# Fitting a helix to a Stenotrophomonas adhesin

A binder for this site had to solve a problem of mixed chemistry. The target, a surface-adhesin E family protein from Stenotrophomonas maltophilia, presented aromatic and aliphatic side chains on a set of strands, bordered by serines and charged residues. Any partner had to cover the greasy surface while accommodating the polar groups around it.

Target sequence: MKRMFFLLIAVAPAMAIAAGDDSRWLSIGRSPSGIETSVDKETVVRSGGNVTVWLRFTNGGKPLPRGDARVTEHKARIRYSCEAMTATYLSQSMHDNKGEYISGGPLSSVDAISPDSVNESVWRLFCTNP

Starting binder sequence: MSEEVEKRVEELYEQMKEIRKKIKKLEPLLGLYFMIFLGGLFHKLMVVEEEGDEEAADEFEKELDEFEEKVDE

The predicted pose of the binder on its target:
């Protein structure tokens, strides 16, 4: 008596998506002008009632609408005071379409978080949560 | 720092506050984008104030005026 079993190993096609880089950036929204704002989930720092995050501004791989056409990515490090409801702008960096640094530096300004602002959305995401 | 430079720095700071008001009238994402740029200019003005140099103040004023033109577009 002869038994022949064909093992059919169905391997689901792997989606060839570079998920690692995109998965860390959570989109907050896209402006009518085409600017997409995202937050970096992997570099969130929580300390003493403050939450510090990196925001990223992009334009679908195209230059950001500004004077320097080389800039396709603009990042800013912002500290949110959960109790005071303020946003402190700490530093910025600007990069080209290859990810190479163009310019950047410290920021020295503070905003109160206004209703219906992008800062309020980020504040709600990190300050009113678990 | 001379009284003349100090007064000029105060005038530049007031101009930046007016630009901030203009930025807050923009749609929220574009407004935040420009507010971040303004934060860089506040830092530069602090450096100008510490140096007390009229030439540095002149260069900053030119940069600030160019930025305001972008905001007004």

The binder was a 73-residue minibinder with three helices. The second lay across the target's Phe57 and Tyr89, while the binder's Arg20 reached from the first to form a salt bridge with the target's Asp111. In each round, a script mutated the best design so far, the incumbent, and the variant was compared with it. All structures and binding effects here were computed, and none was measured.

## Round 1: Lys70 to Gln

Lys70 to Gln left the binder's predicted hold on the target tighter than at the start. On the third helix, lysine had only grazed the target's Gly67. Glutamine settled against the target's Arg66, as did the binder's Tyr33 and Phe67. Removing a positive charge near an arginine plausibly eased that approach. The variant became the incumbent.

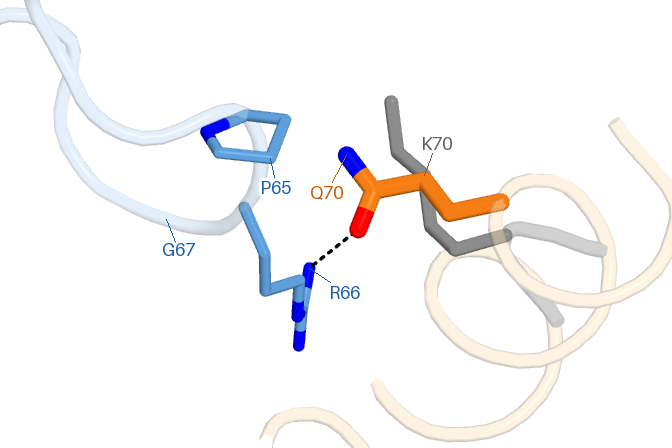
Lys70 to Gln beside the target's Pro65, Arg66 and Gly67, with the old side chain gray, the new one orange and target residues blue. Each close-up shows one of several predicted models, with close polar atoms joined by dashes; a bond that most other predictions lack is treated as absent in the text.

## Round 2: Ile36 to Leu

The Ile36 to Leu variant showed a loss in predicted affinity. From the second helix, isoleucine had touched the target's Phe57, Ala76, Tyr89, Gln92 and Leu107; leucine let go of the last two. Since these side chains are isomers, shape was the likely issue, with leucine branching farther from the backbone. Ile36 stayed.

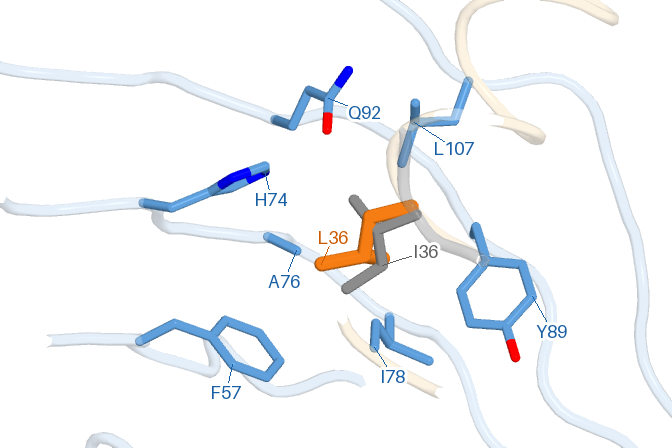
Ile36 to Leu among the target's Phe57, Ala76, Tyr89, Gln92 and Leu107.

## Round 3: Tyr33 to Thr

Once Tyr33 to Thr was introduced, the modelled interaction weakened sharply. This second-helix tyrosine had spread across the target's Ile35, Phe57, Leu64, Pro65, Arg66 and His74, hydrogen bonding to the Arg66 backbone. Threonine retained only Phe57 and Arg66, still with a hydrogen bond to the latter. It was probably too short for the space, and new contacts elsewhere did not compensate. The mutation was dropped.

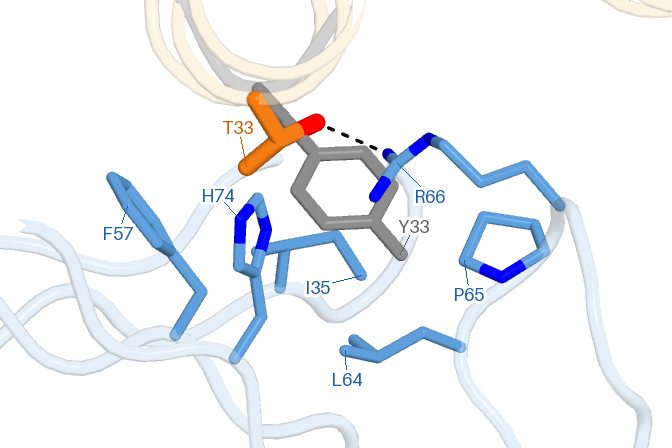
Tyr33 to Thr near the target's Phe57, Leu64, Pro65, Arg66 and His74.

## Round 4: Tyr33 to Val

Tyr33 to Val left the computed hold far looser than the incumbent's. No reliable bound arrangement emerged to replace tyrosine's broad contact. Valine is a nonpolar counterpart of threonine, so their shared result pointed toward short reach or branching at the beta carbon, rather than polarity. Tyr33 remained.

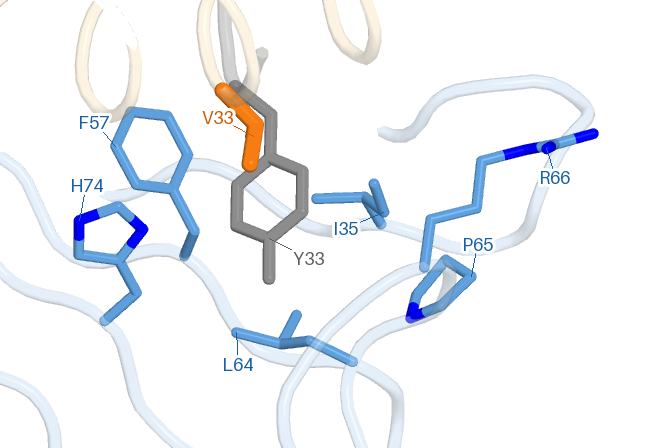
Tyr33 to Val, with the target's Ile35, Phe57, Arg66 and His74.

## Round 5: Ile36 to Val

For Ile36 to Val, the calculation gave a gain in affinity. Valine kept the target's Phe57, Ala76, Tyr89 and Leu107, and exchanged Gln92 for His74, while the binder's Tyr33 lost touch with the target's Ile35. Taken with the leucine result, this suggested that position 36 suited a compact, beta-branched side chain. Val36 was carried forward.

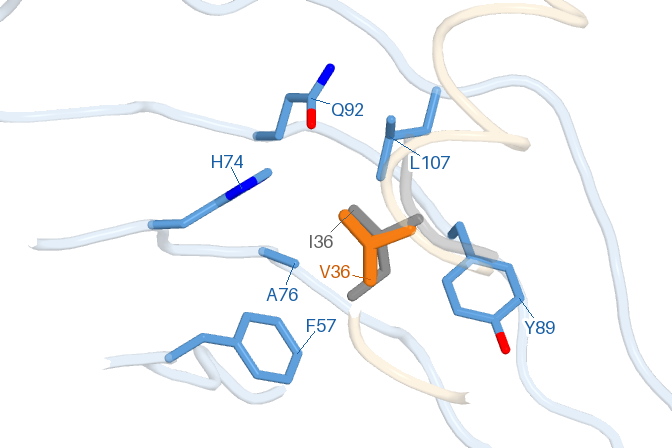
Ile36 to Val among the target's Phe57, His74, Ala76, Tyr89 and Leu107.

## Round 6: Leu29 to His, Tyr33 to Leu, Gly39 to Ala

With Leu29 to His, Tyr33 to Leu and Gly39 to Ala introduced together, the predicted interaction strengthened. All three sat on the second helix. His29 preserved leucine's packing against the target's Gly29, Arg30, Ser31 and Val118, adding Ile35 and a hydrogen bond to Thr37. Ala39 kept glycine's backbone hydrogen bond to the target's Ser108 and brought a methyl group against Tyr89 and Leu107. The binder's Glu27 also gained hydrogen bonds to the target's Ser31 and Ser33.

Leu33 covered less than tyrosine had, retaining the target's Phe57 and His74. Being longer than valine or threonine and better suited to a helix may have made it acceptable. No single mutation could be credited, and all three entered the incumbent.

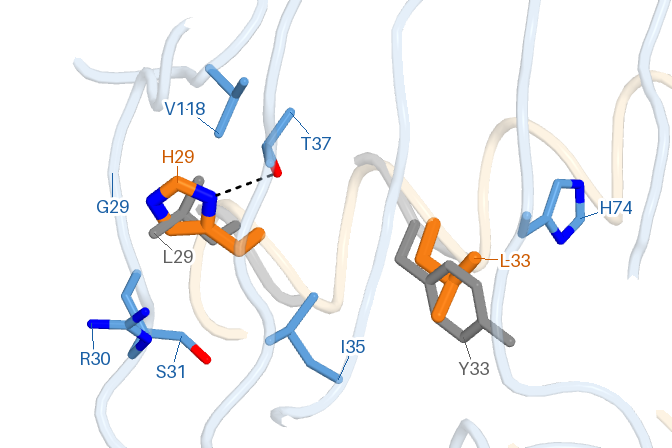
Leu29 to His and Tyr33 to Leu near the target's Ser31, Ile35, Thr37, His74 and Val118.

## Round 7: Pro28 to Gly, Gly40 to Phe, Phe67 to Met

Pro28 to Gly, Gly40 to Phe and Phe67 to Met left the expected hold much looser, with no dependable docking. Pro28 had skimmed the target's Asp116 and Val118, Gly40 had lain near its Gln92, Pro106 and Leu107, and Phe67 had rested on its Arg66. A ring at position 40 might have crowded the interface, or glycine might have loosened the start of the second helix. The effects were inseparable, and none of the mutations was kept.

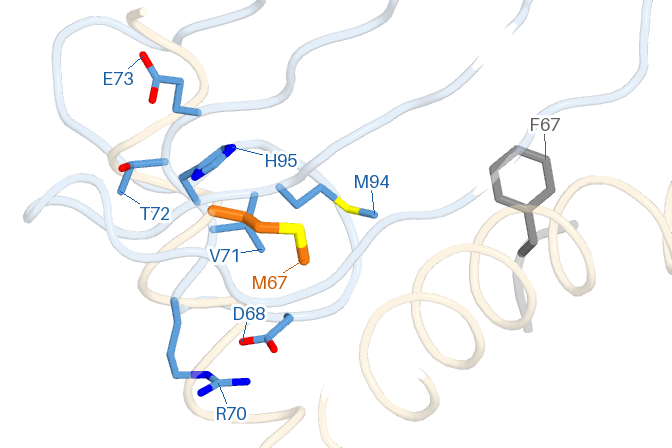
Phe67 to Met, with the variant laid onto the earlier design's pose, near the target's Arg70, Glu73 and Met94.

## Round 8: Phe67 to Tyr

The Phe67 to Tyr variant showed essentially no change in predicted affinity. Phenylalanine had leaned from the third helix onto the target's Arg66, whereas tyrosine found no lasting partner. That peripheral contact apparently contributed little. The incumbent kept Phe67.

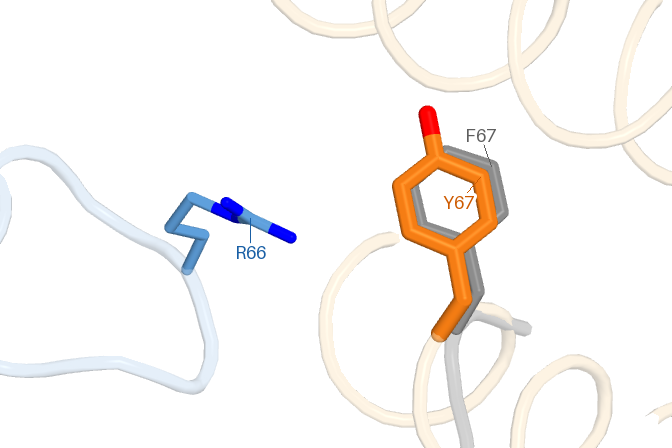
Phe67 to Tyr beside the target's Arg66.

## Round 9: Pro28 to Lys, His29 to Asp, Leu32 to Phe

Once Pro28 to Lys, His29 to Asp and Leu32 to Phe were in place, the computed interaction weakened severely, leaving no convincing complex. All three had faced the target's Val118, with Leu32 also against its Phe57 and Tyr89. Putting a charged aspartate where histidine had packed and hydrogen bonded could have been costly, as could losing the proline, but neither was tested alone. The incumbent stood.

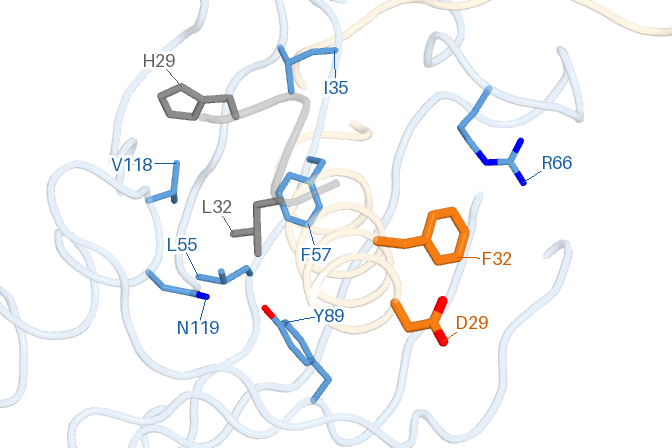
His29 to Asp and Leu32 to Phe, with the variant laid onto the earlier design's pose, near the target's Ile35, Phe57, Tyr89 and Val118.

## Round 10: Leu32 to Phe, Met35 to Asn, Phe42 to Tyr

Leu32 to Phe, Met35 to Asn and Phe42 to Tyr left the predicted hold about as it was. Phe32 kept leucine's partners and extended to the target's Thr37, Leu55, Ile78 and Asn119. Asn35 traded methionine's packing on the target's Tyr89 for hydrogen bonds to Tyr89 and Asp111, while position 42 stayed at the fringe near Ser108.

There was evidently room for a ring at position 32, at least in this combination. The added contacts brought no net benefit, perhaps because polar groups must shed water to bind, and the variant was set aside.

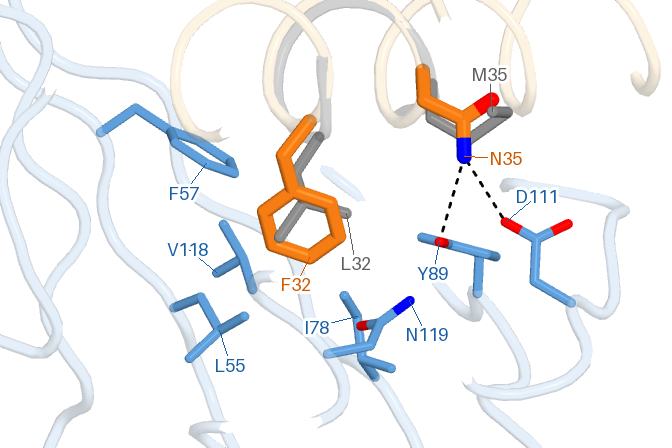
Leu32 to Phe and Met35 to Asn among the target's Leu55, Phe57, Ile78, Tyr89 and Asp111.

## Round 11: Glu27 to Asp

For Glu27 to Asp, modelled affinity was effectively unchanged. From the loop before the second helix, either acid hydrogen bonded to the target's Ser31 and Ser33, suggesting that chain length mattered little. Elsewhere, the binder's Glu63 gained a salt bridge to the target's Arg66, and its Phe37 lost the target's Met94. Glu27 was retained.

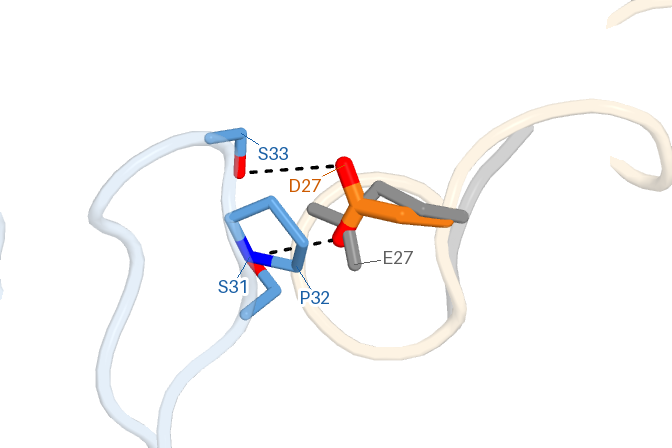
Glu27 to Asp beside the target's Ser31, Pro32 and Ser33.

## Round 12: Glu73 to Ala

After Glu73 to Ala was introduced, the predicted interaction strengthened. Neither side chain at this final position of the binder made steady contact with the target, so the contacts did not explain the gain. Ala73 joined the incumbent.

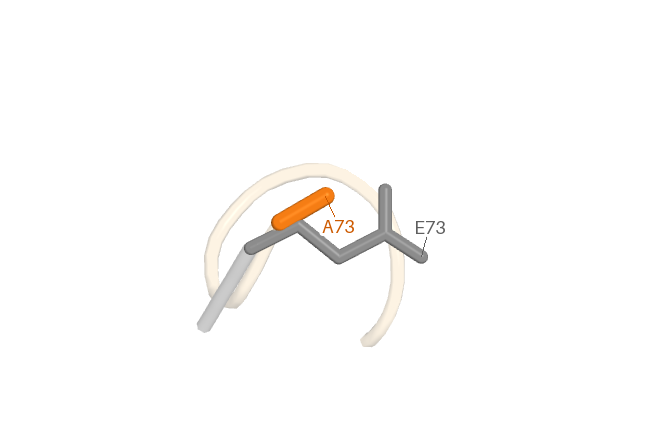
Glu73 to Ala, with no target residue close enough to be drawn.

## Round 13: Phe37 to Lys

Phe37 to Lys left the computed hold far looser, and the binder had no trustworthy placement. The second-helix ring had packed against the target's Arg66, His74 and Met94. Lysine removed that flat nonpolar surface and introduced a positive charge near an arginine, either of which could have hurt. Phe37 stayed.

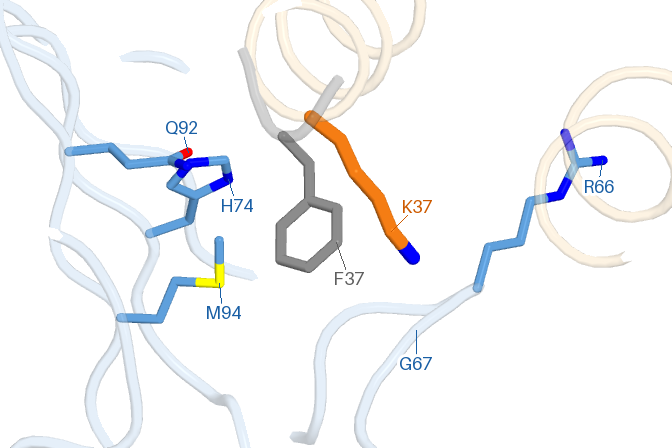
Phe37 to Lys near the target's Arg66, His74 and Met94.

## Round 14: Arg20 to Lys, His43 to Tyr, Asp53 to Leu

The variant combining Arg20 to Lys, His43 to Tyr and Asp53 to Leu showed a large loss in predicted affinity, without a credible bound structure. Arg20 had paired with the target's Asp111, and His43 had packed on its Pro106 and Leu107 while hydrogen bonding to Ser108. Asp53 sat in a loop with no steady target partner. Tyrosine might have been too bulky at position 43, or leucine might have disturbed the loop. All three were discarded.

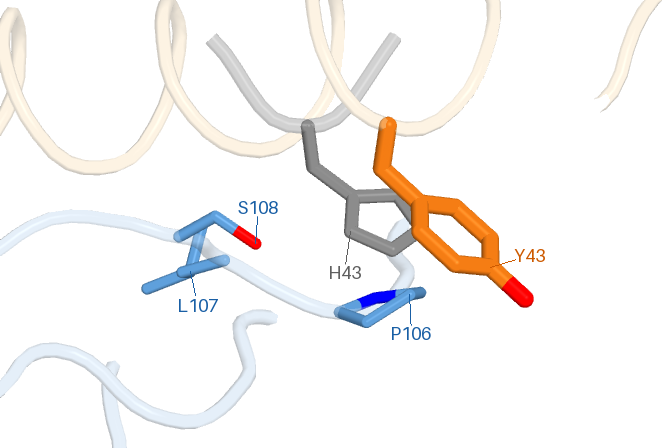
His43 to Tyr, with the variant laid onto the earlier design's pose, beside the target's Pro106, Leu107 and Ser108.

## Round 15: Glu27 to Arg, Leu32 to Met, Glu63 to Arg

Once Glu27 to Arg, Leu32 to Met and Glu63 to Arg were introduced, the modelled interaction weakened greatly. The binder shifted, and none of the new side chains held a steady contact. Position 27 lost the target's Ser31, position 32 lost Phe57, Tyr89 and Val118, and the binder's Phe37 came away from the target's Arg66 and Met94. Glu63, on the third helix, had lacked a steady partner already. Reversing two charges near a surface bearing arginines was a possible cause, though methionine could not be excluded. The incumbent was unchanged.

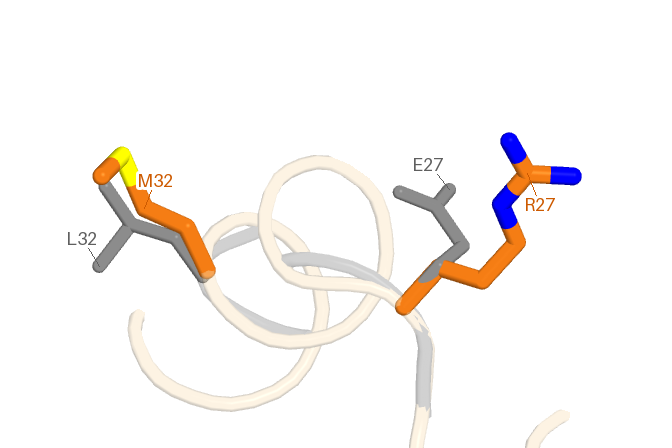
Leu32 to Met and Glu27 to Arg, with the old binder laid onto the new pose and no target residue close enough to be drawn.

## Round 16: Leu30 to Phe, Leu32 to Val, His43 to Asn

Leu30 to Phe, Leu32 to Val and His43 to Asn left the predicted hold much looser. Phe30 turned a glancing contact into packing on the target's Ser33, Ile35, Pro65 and Arg66. Val32, however, lost the target's Tyr89 while gaining Asn119. Asn43 hydrogen bonded to the target's Ser108 and Pro106 backbone but gave up histidine's packing. The binder's Val36 also lost the target's Phe57, and its Phe37 lost Arg66. Gains at the edge seemingly could not offset thinner central packing, and the set was rejected.

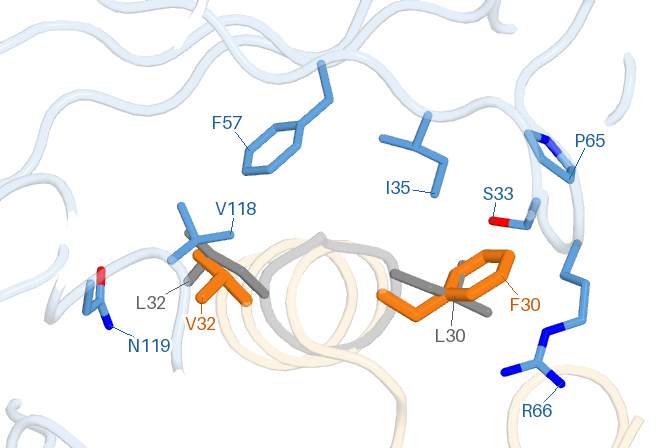
Leu32 to Val and Leu30 to Phe near the target's Ile35, Phe57, Pro65, Arg66 and Val118.

## Round 17: Arg20 to Lys

The Arg20 to Lys variant showed no appreciable change in computed affinity. Lysine preserved the salt bridge to the target's Asp111, so either positive side chain appeared adequate. This shifted suspicion for round 14 toward His43 to Tyr, Asp53 to Leu or the combination. Arg20 remained.

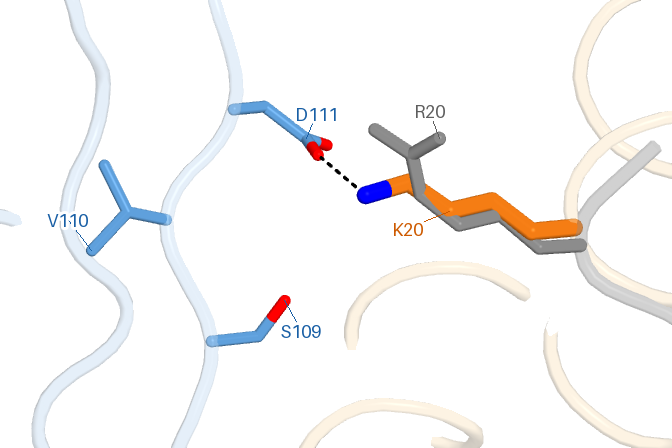
Arg20 to Lys beside the target's Ser109, Val110 and Asp111.

## Round 18: Glu6 to Gln

With Glu6 to Gln introduced, the predicted interaction persisted essentially unaltered. This first-helix position had no steady target contact before or after, consistent with its charge mattering little. The incumbent kept Glu6.

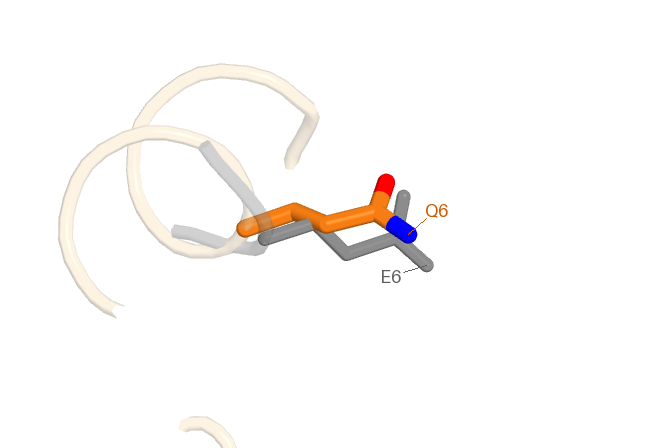
Glu6 to Gln, with no target residue close enough to be drawn.

## The resulting design

The best design was the incumbent from round 12, carrying Leu29 to His, Tyr33 to Leu, Ile36 to Val, Gly39 to Ala, Lys70 to Gln and Glu73 to Ala. It was predicted to bind far better than the starting design, with a confidently modelled interface.

Final binder sequence: MSEEVEKRVEELYEQMKEIRKKIKKLEPHLGLLFMVFLAGLFHKLMVVEEEGDEEAADEFEKELDEFEEQVDA

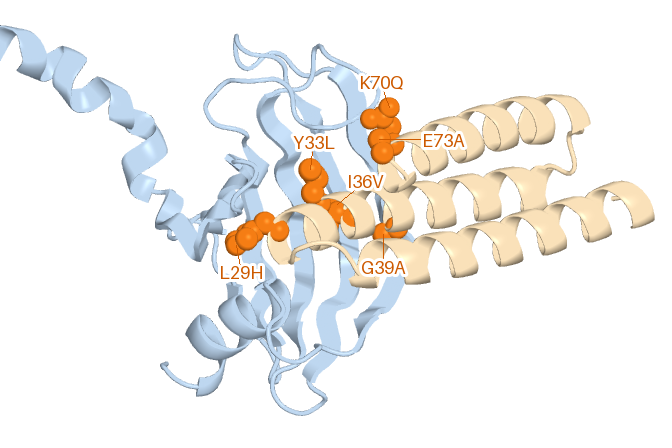
The whole final complex, with the target pale blue, the binder pale orange and side chains that differ from the start as orange spheres.

## What this target wants from a binder

The predictions favored a nonpolar face on the binder's second helix, fitted to the target's Phe57, His74 and Tyr89. Position 32 accepted leucine or, with other changes, phenylalanine. Position 33 suited tyrosine or leucine, position 36 favored valine over isoleucine over leucine, and position 37 favored its aromatic ring over lysine. His29 and Ala39 added packing, although their benefit was seen only together with Leu33.

Around that core, the models favored keeping a positive side chain at binder position 20 for the target's Asp111, an acid at 27 for its Ser31, and His43 against its Pro106 to Ser108 stretch. Near the target's Arg66, neutral glutamine at 70 was preferred to lysine.

The clearest things to avoid were short, beta-branched side chains at 33, leucine at 36 and lysine at 37. Replacing Pro28 or His43, adding bulk at 40 and placing arginines at 27 and 63 also accompanied large predicted losses, but only in combinations, so their individual costs remained uncertain.